# Reshaping a minibinder for a coil-containing protein

We start with a 63-residue binder whose three helices lie against the helices of our target, a coil-containing protein from unclassified Zobellviridae.

Target sequence: MKLLSSIKESVEGLIARYDTYKHSKAMLVQVAGDPKIKVRVATDTGRAIYIDGALKDNVLSLLEQAVREEGEALEVVAHQLQVVDQITTTLGDTE

Starting binder: DDFDLRDRLAEKAERVIERLERYRRSDNPKIRRIATRLLRHLAVQSRDPGGGAAYLRRIMRSI

Computed backbone of the complex, before any changes:
């Protein structure tokens, strides 16, 4: 009972991670493609700096790598689900 | 690509979970054990995305 609830939460979490990944990927493409767009770094109190030029390029490079790694992690999970499905089919054939 | 990934994460998981829950009630204790292990793996996937491949390969060999 609690295990099934945990599994449903885990699947919902993966879908949320995918949605965030897709949105982040699209936003980084848009920001990187427009030199007029600056990166805003803000505190909890709303104080902010705006960066562009070489510093913007460096920050975007780090964020692009992080988003790429998240995409790769999500592909690994999707492949693992395919493997679990294959094992489940084999169990059915054995039973 | 992106559409296919979302379907692989959501739709496939639902079908696999249903089948594994049936196998947890199998008369065969090896099948019950493997089904429970696989369900536990699914429960942690959102929190541990990179660590499961060797574990799953080990389970596959045990069949």
């Amino acid at each position: 009972m609690k295990l099934l609830s945990s599994i449903k939460e885990s699947v919902e979490g993966l879908i949320a991670r995918y949605d965030t990944y897709k949105h982040s990927k699209a936003m980084l493409v848009q920001v990187a493609g427009d030199p007029k767009i600056k990166v805003r770094v803000a505190t909890d109190t709303g104080r902010a700096i705006y960066i562009d030029g070489a510093l913007k390029d460096n920050v975007l490079s780090l964020l692009e790598q992080a988003v790429r790694e998240e995409g790769e992690a999500l592909e690994v999970v999707a492949h693992q689900l395919q493997v679990v499905d294959q094992i489940t089919t084999t169990l059915g054939d054995t039973e | 690509d992106d559409f296919d990934l979302r379907d692989r994460l959501a739709e496939k998981a639902e079908r696999v979970i249903e089948r594994l829950e049936r196998y947890r009630r199998s008369d065969n204790p090896k099948i019950r054990r493997i089904a429970t292990r696989l369900l536990r793996h699914l429960a942690v996937q959102s929190r541990d995305p990179g660590g499961g491949a060797a574990y799953l390969r080990r389970i596959m060999r045990s069949i």

The binder's first helix runs along the target from Tyr18 and Glu75 to Thr88 and Gly92. Its second reaches target Ile7 and Ser10, and its third lies over target Val83 and Ile87. Every structure and binding effect you will meet is computed, and none is measured. We compare each design with the best so far, the baseline.

## 1. M60R

Met60, in the binder's third helix, rests on target Ile87. The M60R variant is predicted to bind more tightly than the starting design, so it becomes our baseline. Arginine keeps the Ile87 contact. Its long stem may stand in for methionine while its charged tip reaches water, though the contacts offer no clear explanation for the gain.

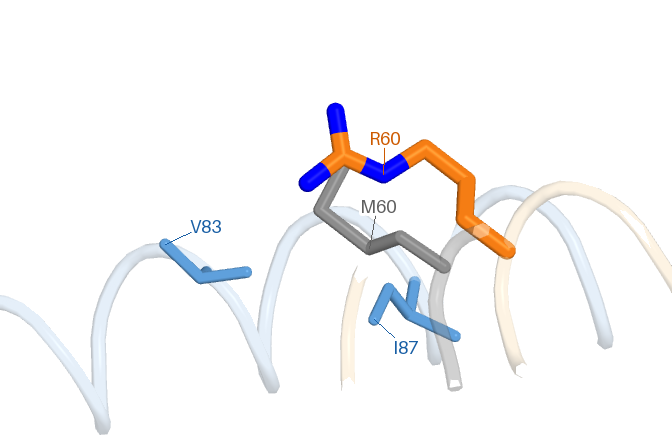
M60R beside target Val83 and Ile87, with the old side chain in gray, the new one in orange and target residues in blue. In every panel, a dashed line is a polar contact in that particular model; the text counts only contacts that most of the models share.

## 2. V16L + G50Y

Val16, in the binder's first helix, touches target Leu81 and Asp85, while Gly50, in the third, only grazes target Val76. According to the prediction, the pair makes the binder better at holding the target, and we keep both. Leu16 extends its reach to target Val84 and Thr88, and Tyr50 covers Ala73 and Val76. Both probably bury more nonpolar surface, but we cannot divide the credit.

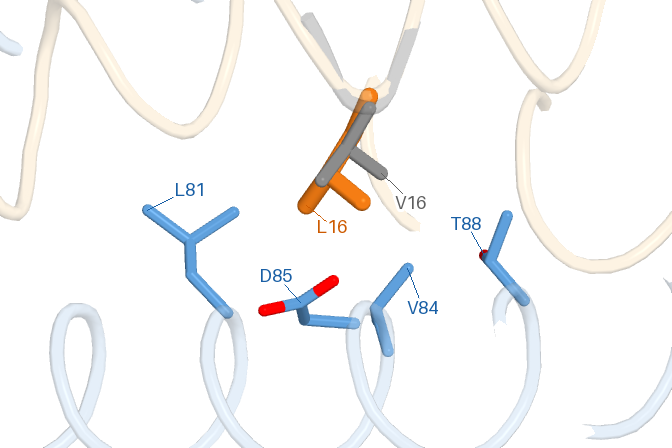
V16L with target Leu81, Val84, Asp85 and Thr88.

## 3. R15E + R19K

In the first helix, binder Arg15 has no lasting contact with the target. Arg19 forms a salt bridge with target Asp85, leans on Thr88 and hydrogen-bonds to Thr89. Incorporating these edits is expected to boost affinity, so both go forward. Yet Lys19 keeps only Thr88, and Glu15 brings a negative charge near Asp85. The contacts do not explain this improvement.

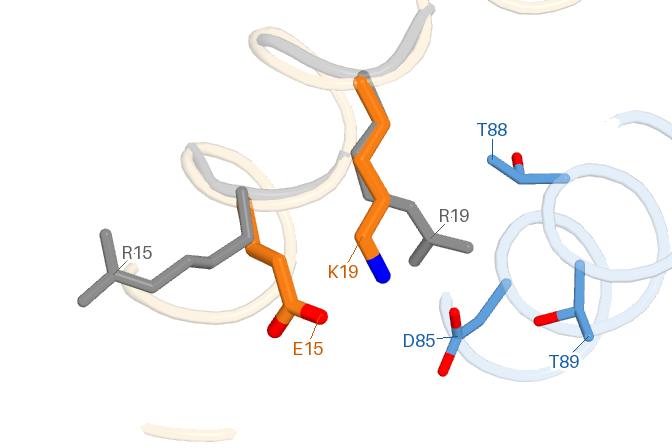
R15E + R19K with target Asp85, Thr88 and Thr89.

## 4. L9M + R60Y

Binder Leu9, in the first helix, sits against target Leu74, Val77 and Ala78. Arg60 touches target Ile87 and here also hydrogen-bonds to Gln86. The modelled complex is far weaker than the baseline, and we drop the pair. Met9 shifts to target Tyr18 and Leu81, while Tyr60 keeps Ile87 but loses the hydrogen bond. Branched leucine may fit its patch better than flexible methionine, although either edit could be responsible.

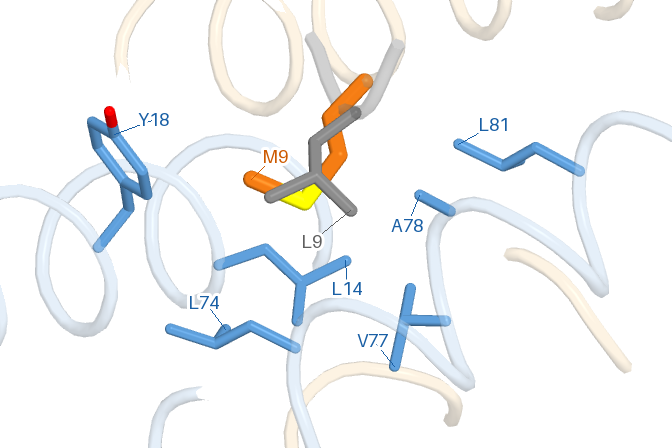
L9M with target Leu14, Tyr18, Leu74, Val77, Ala78 and Leu81.

## 5. L56R

Leu56, in the binder's third helix, lies across target Gln80, Val83 and Val84. The prediction says that L56R makes the binder much worse at holding the target, so leucine stays. Arg56 finds no stable partner. This single edit lets us be specific: the two valines seem to need a nonpolar cover, which a long, charged side chain supplies poorly.

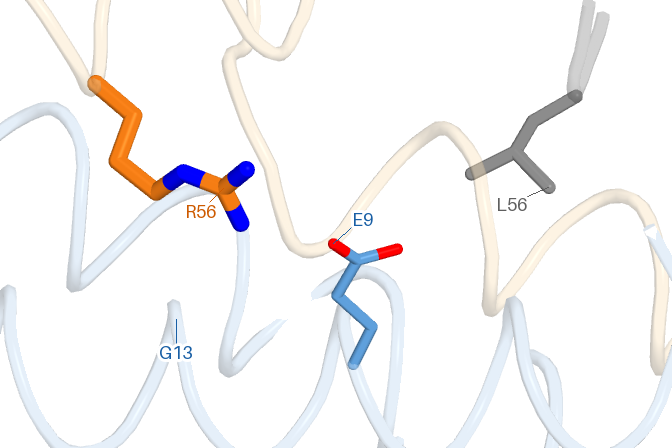
L56R, with the old binder laid onto the new pose and target Glu9 and Gly13 drawn.

## 6. D2E + P49N

Binder Asp2 touches target Tyr18, makes a backbone hydrogen bond to it and pairs with Lys25. Pro49, in the third helix, rests on target Ala73 and Val77, with a backbone hydrogen bond to Gln80. These edits are predicted to reduce affinity, and neither is kept. Glu2 preserves both polar links but loses the packing against Tyr18. Asn49 merely skims the surface, and binder Tyr50 loses its hold on Ala73 and Val76. Perhaps the rigid proline helps seat its neighbor.

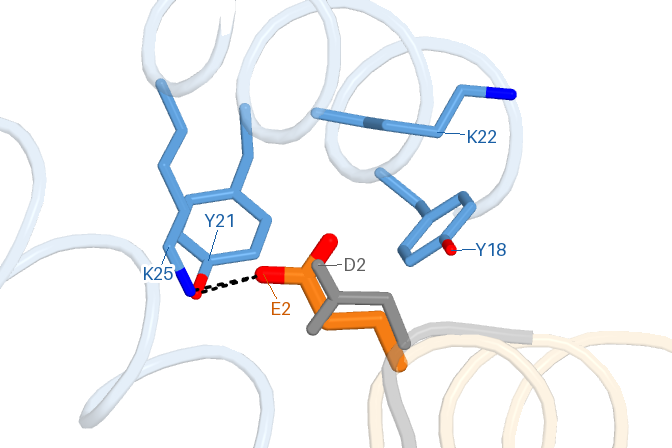
D2E with target Tyr18, Tyr21, Lys22 and Lys25.

## 7. Y23L + H41F + Q45A + G51A

Binder Tyr23, late in the first helix, spans target Thr88, Leu91, Gly92 and Glu95. In the second helix, His41 brushes target Gln80 and Val84, while Gln45 touches Val77 and Leu81 and hydrogen-bonds to Gln80. Gly51, in the third, has no regular partner. This variant is computed to bind more tightly than the baseline, and all four edits carry forward.

Phe41 now settles against Gln80 and Val84. Leu23 keeps only Leu91, Ala45 makes just glancing contact, and Ala51 remains off the interface. Better nonpolar cover from phenylalanine is a plausible reason, as is alanine's preference for helices, but no edit is isolated.

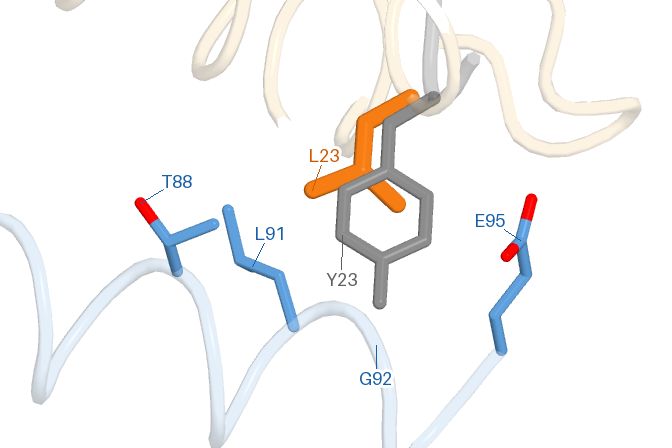
Y23L with target Thr88, Leu91, Gly92 and Glu95.

## 8. L9R + L39M

Binder Leu9 now contacts target Tyr18, Leu74, Val77 and Ala78, and Leu39, in the second helix, meets target Ile7. In the prediction, this pair leaves the binder far worse at holding the target, so we discard it. Met39 still reaches Ile7, but Arg9 retains only Ala78, and binder Leu5 loses Tyr18 and Leu74. A charge in this nonpolar patch is the likelier culprit, and both replacements for Leu9 give up contacts that leucine makes.

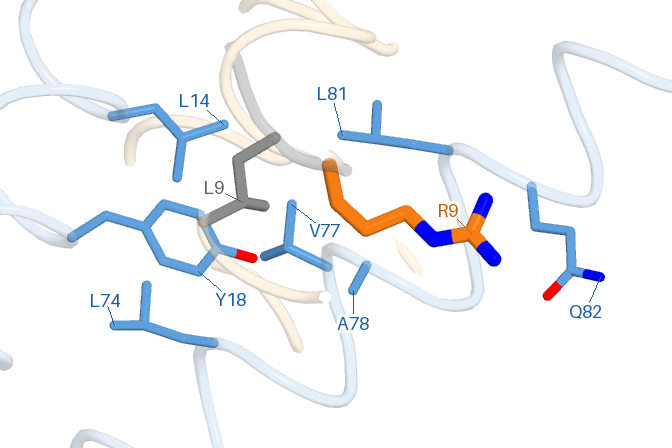
L9R with target Leu14, Tyr18, Leu74, Val77, Ala78, Leu81 and Gln82.

## 9. I31V

Ile31, in the binder's second helix, touches the target's terminal Glu95. Incorporating I31V is expected to leave affinity about the same, and the baseline stands. The shorter valine only grazes target Leu91 and Glu95, and binder Ser26 loses its hydrogen bond to Glu95. These contacts at the rim probably contribute little.

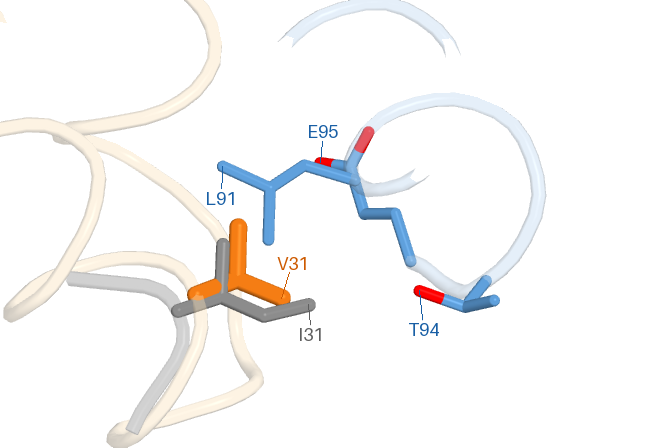
I31V with target Leu91, Thr94 and Glu95.

## 10. D27G

Binder Asp27 sits in the loop after the first helix, with no persistent target contact. The D27G variant is predicted to bind about as tightly as the baseline, which we retain. Glycine comes only fleetingly near target Glu95, so there seems little to gain or lose here.

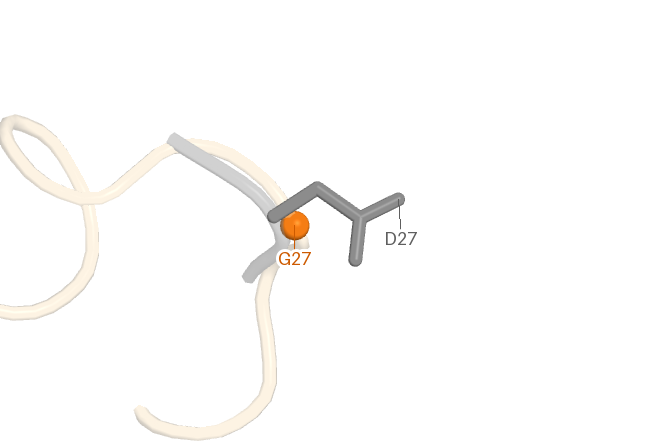
D27G, with no target residue close enough to be drawn.

## 11. R40E

Arg40, in the binder's second helix, just brushes target Ile7. According to the prediction, R40E makes the binder no better or worse at holding the target, and we leave it behind. Glu40 skims target Leu3 and Ile7. With no charged partner on the target, the sign of this charge apparently matters little.

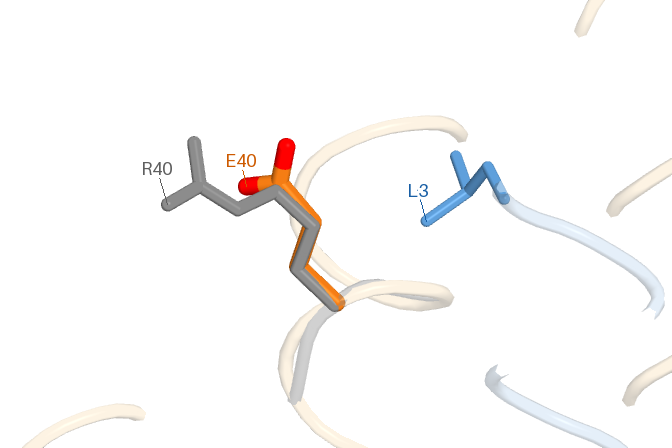
R40E beside target Leu3.

## 12. L5Y + L16D

In the first helix, binder Leu5 nestles against target Tyr18, Leu74 and Glu75, and Leu16 against Leu81, Val84 and Asp85. Together the edits are predicted to cut affinity sharply, so both leucines stay. Tyr5 touches only target Ala78, and binder Arg8 loses its salt bridge to Glu75. Asp16 gives up Leu81 and sets its charge beside Asp85. A poorly fitting ring, charge repulsion or both could be at work.

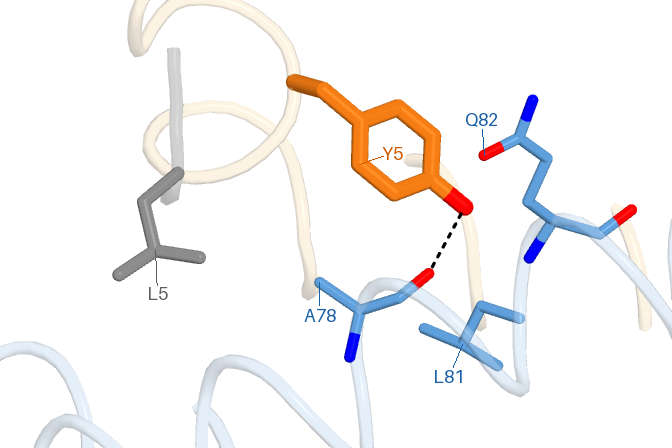
L5Y, with the old binder laid onto the new pose and target Ala78, Leu81 and Gln82 drawn.

## 13. L23Y + R37D + L42I + A53T

Binder Leu23 touches target Leu91. In the second helix, Arg37 has no fixed partner and Leu42 meets target Ile7, while Ala53, in the third, grazes target Gln80. The modelled complex is about as tight as the baseline, so we adopt none of these. Tyr23 regains its broad footprint and Thr53 hydrogen-bonds to Gln80, but Ile42 loosens from Ile7 and Asp37 stays unengaged. Gains and losses may cancel, or each may be small.

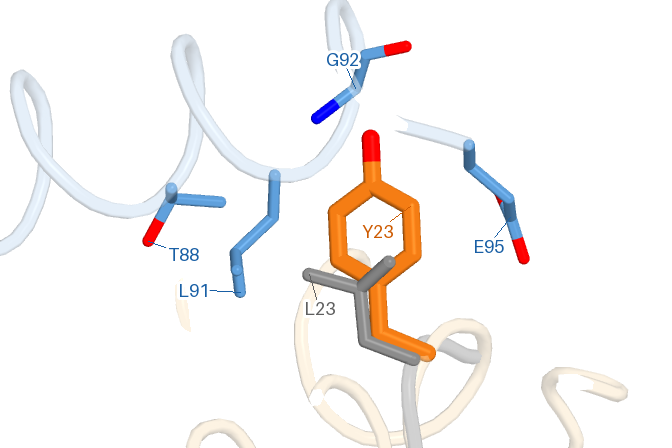
L23Y with target Thr88, Leu91, Gly92 and Glu95.

## 14. E11G + A53Q

Glu11, in the binder's first helix, makes no sustained target contact, and Ala53 lies lightly against target Gln80. The prediction finds the binder about equally good at holding the target, and the baseline is unchanged. Gly11 remains out of contact, and Gln53 only brushes target Val76 and Gln80. Both positions appear peripheral.

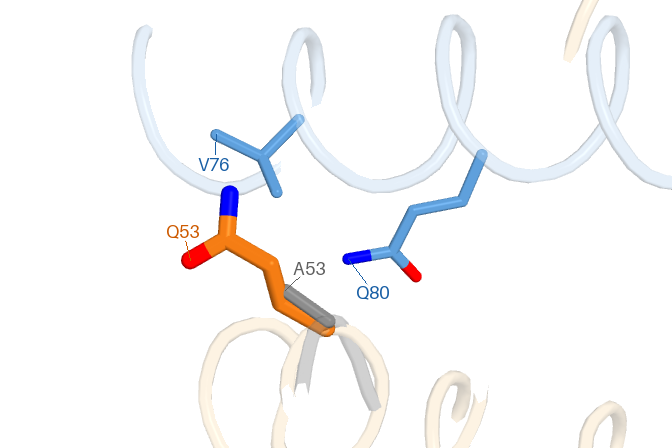
A53Q with target Val76 and Gln80.

## 15. I17E + L39N

Binder Ile17, in the first helix, lies against target Ile7 and Lys8, and Leu39 meets Ile7 from the second helix. Incorporating these edits is expected to reduce affinity greatly, and we reject them. The new residues touch the same partners, but they now crowd hydrophobic Ile7 with polar groups, which are probably costly to bury. Farther along the interface, binder Leu9 also loses target Leu74 and Val77.

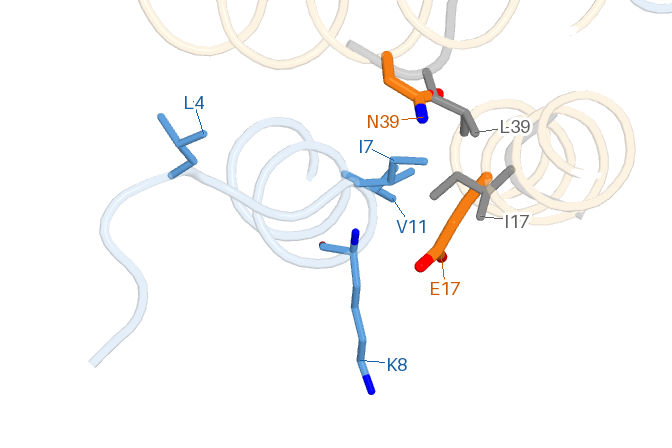
I17E + L39N with target Leu4, Ile7, Lys8 and Val11.

## 16. A10I + I34F

Ala10, in the binder's first helix, faces target Ile15, and Ile34, in the second, faces target Leu91. This variant is predicted to bind less tightly than the baseline, so it is set aside. Ile10 adds target Leu14 and Phe34 keeps Leu91. However, binder Arg6 loses its salt bridge to target Asp19, Ala13 loses Val11, and Leu42 loses Ile7. The extra bulk may be wedging the helices apart.

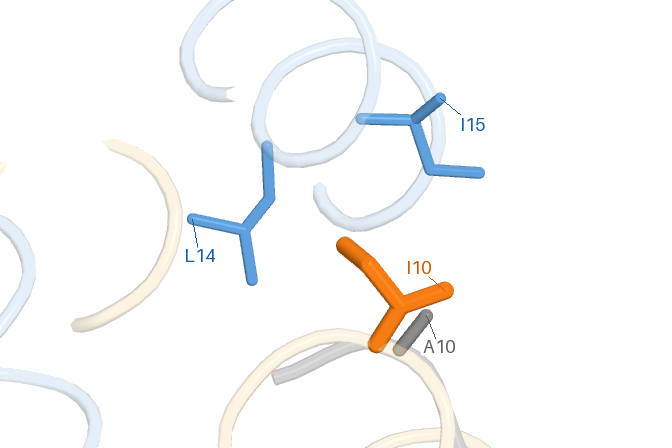
A10I with target Leu14 and Ile15.

## What this target wants

The best design overall is design 7, predicted to bind far better than the start, with a confidently modelled interface. It carries R15E + V16L + R19K + Y23L + H41F + Q45A + G50Y + G51A + M60R.

Final binder: DDFDLRDRLAEKAEELIEKLERLRRSDNPKIRRIATRLLRFLAVASRDPYAGAAYLRRIRRSI

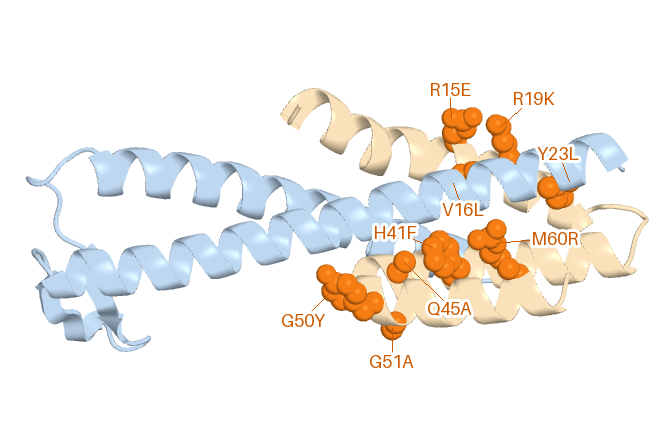
The final complex, with the target in pale blue, the binder in pale orange and side chains that differ from the start as orange spheres.

The predictions favor a well-fitted nonpolar core. The clearest case is binder Leu56, over target Val83 and Val84. The other core positions were edited in groups, so that evidence is less direct. It points to leucines at binder positions 5 and 9 around target Tyr18 and Leu74, Leu16 against target Leu81 and Val84, and Ile17 and Leu39 on target Ile7. Binder Phe41, Pro49 and Tyr50 extend this cover.

Charges suit the margins, where binder Asp2, Arg6 and Arg8 pair with target Lys25, Asp19 and Glu75, and Lys12 and Lys19 meet Asp85. Arginine is favored over methionine at binder position 60, while positions 11, 27, 31, 37, 40 and 53 appear tolerant of the changes tried.

The predictions argue against charged or polar side chains in the core, an acid at position 16 beside target Asp85, and added bulk where the fit may already be close, as at binder positions 5, 10 and 34.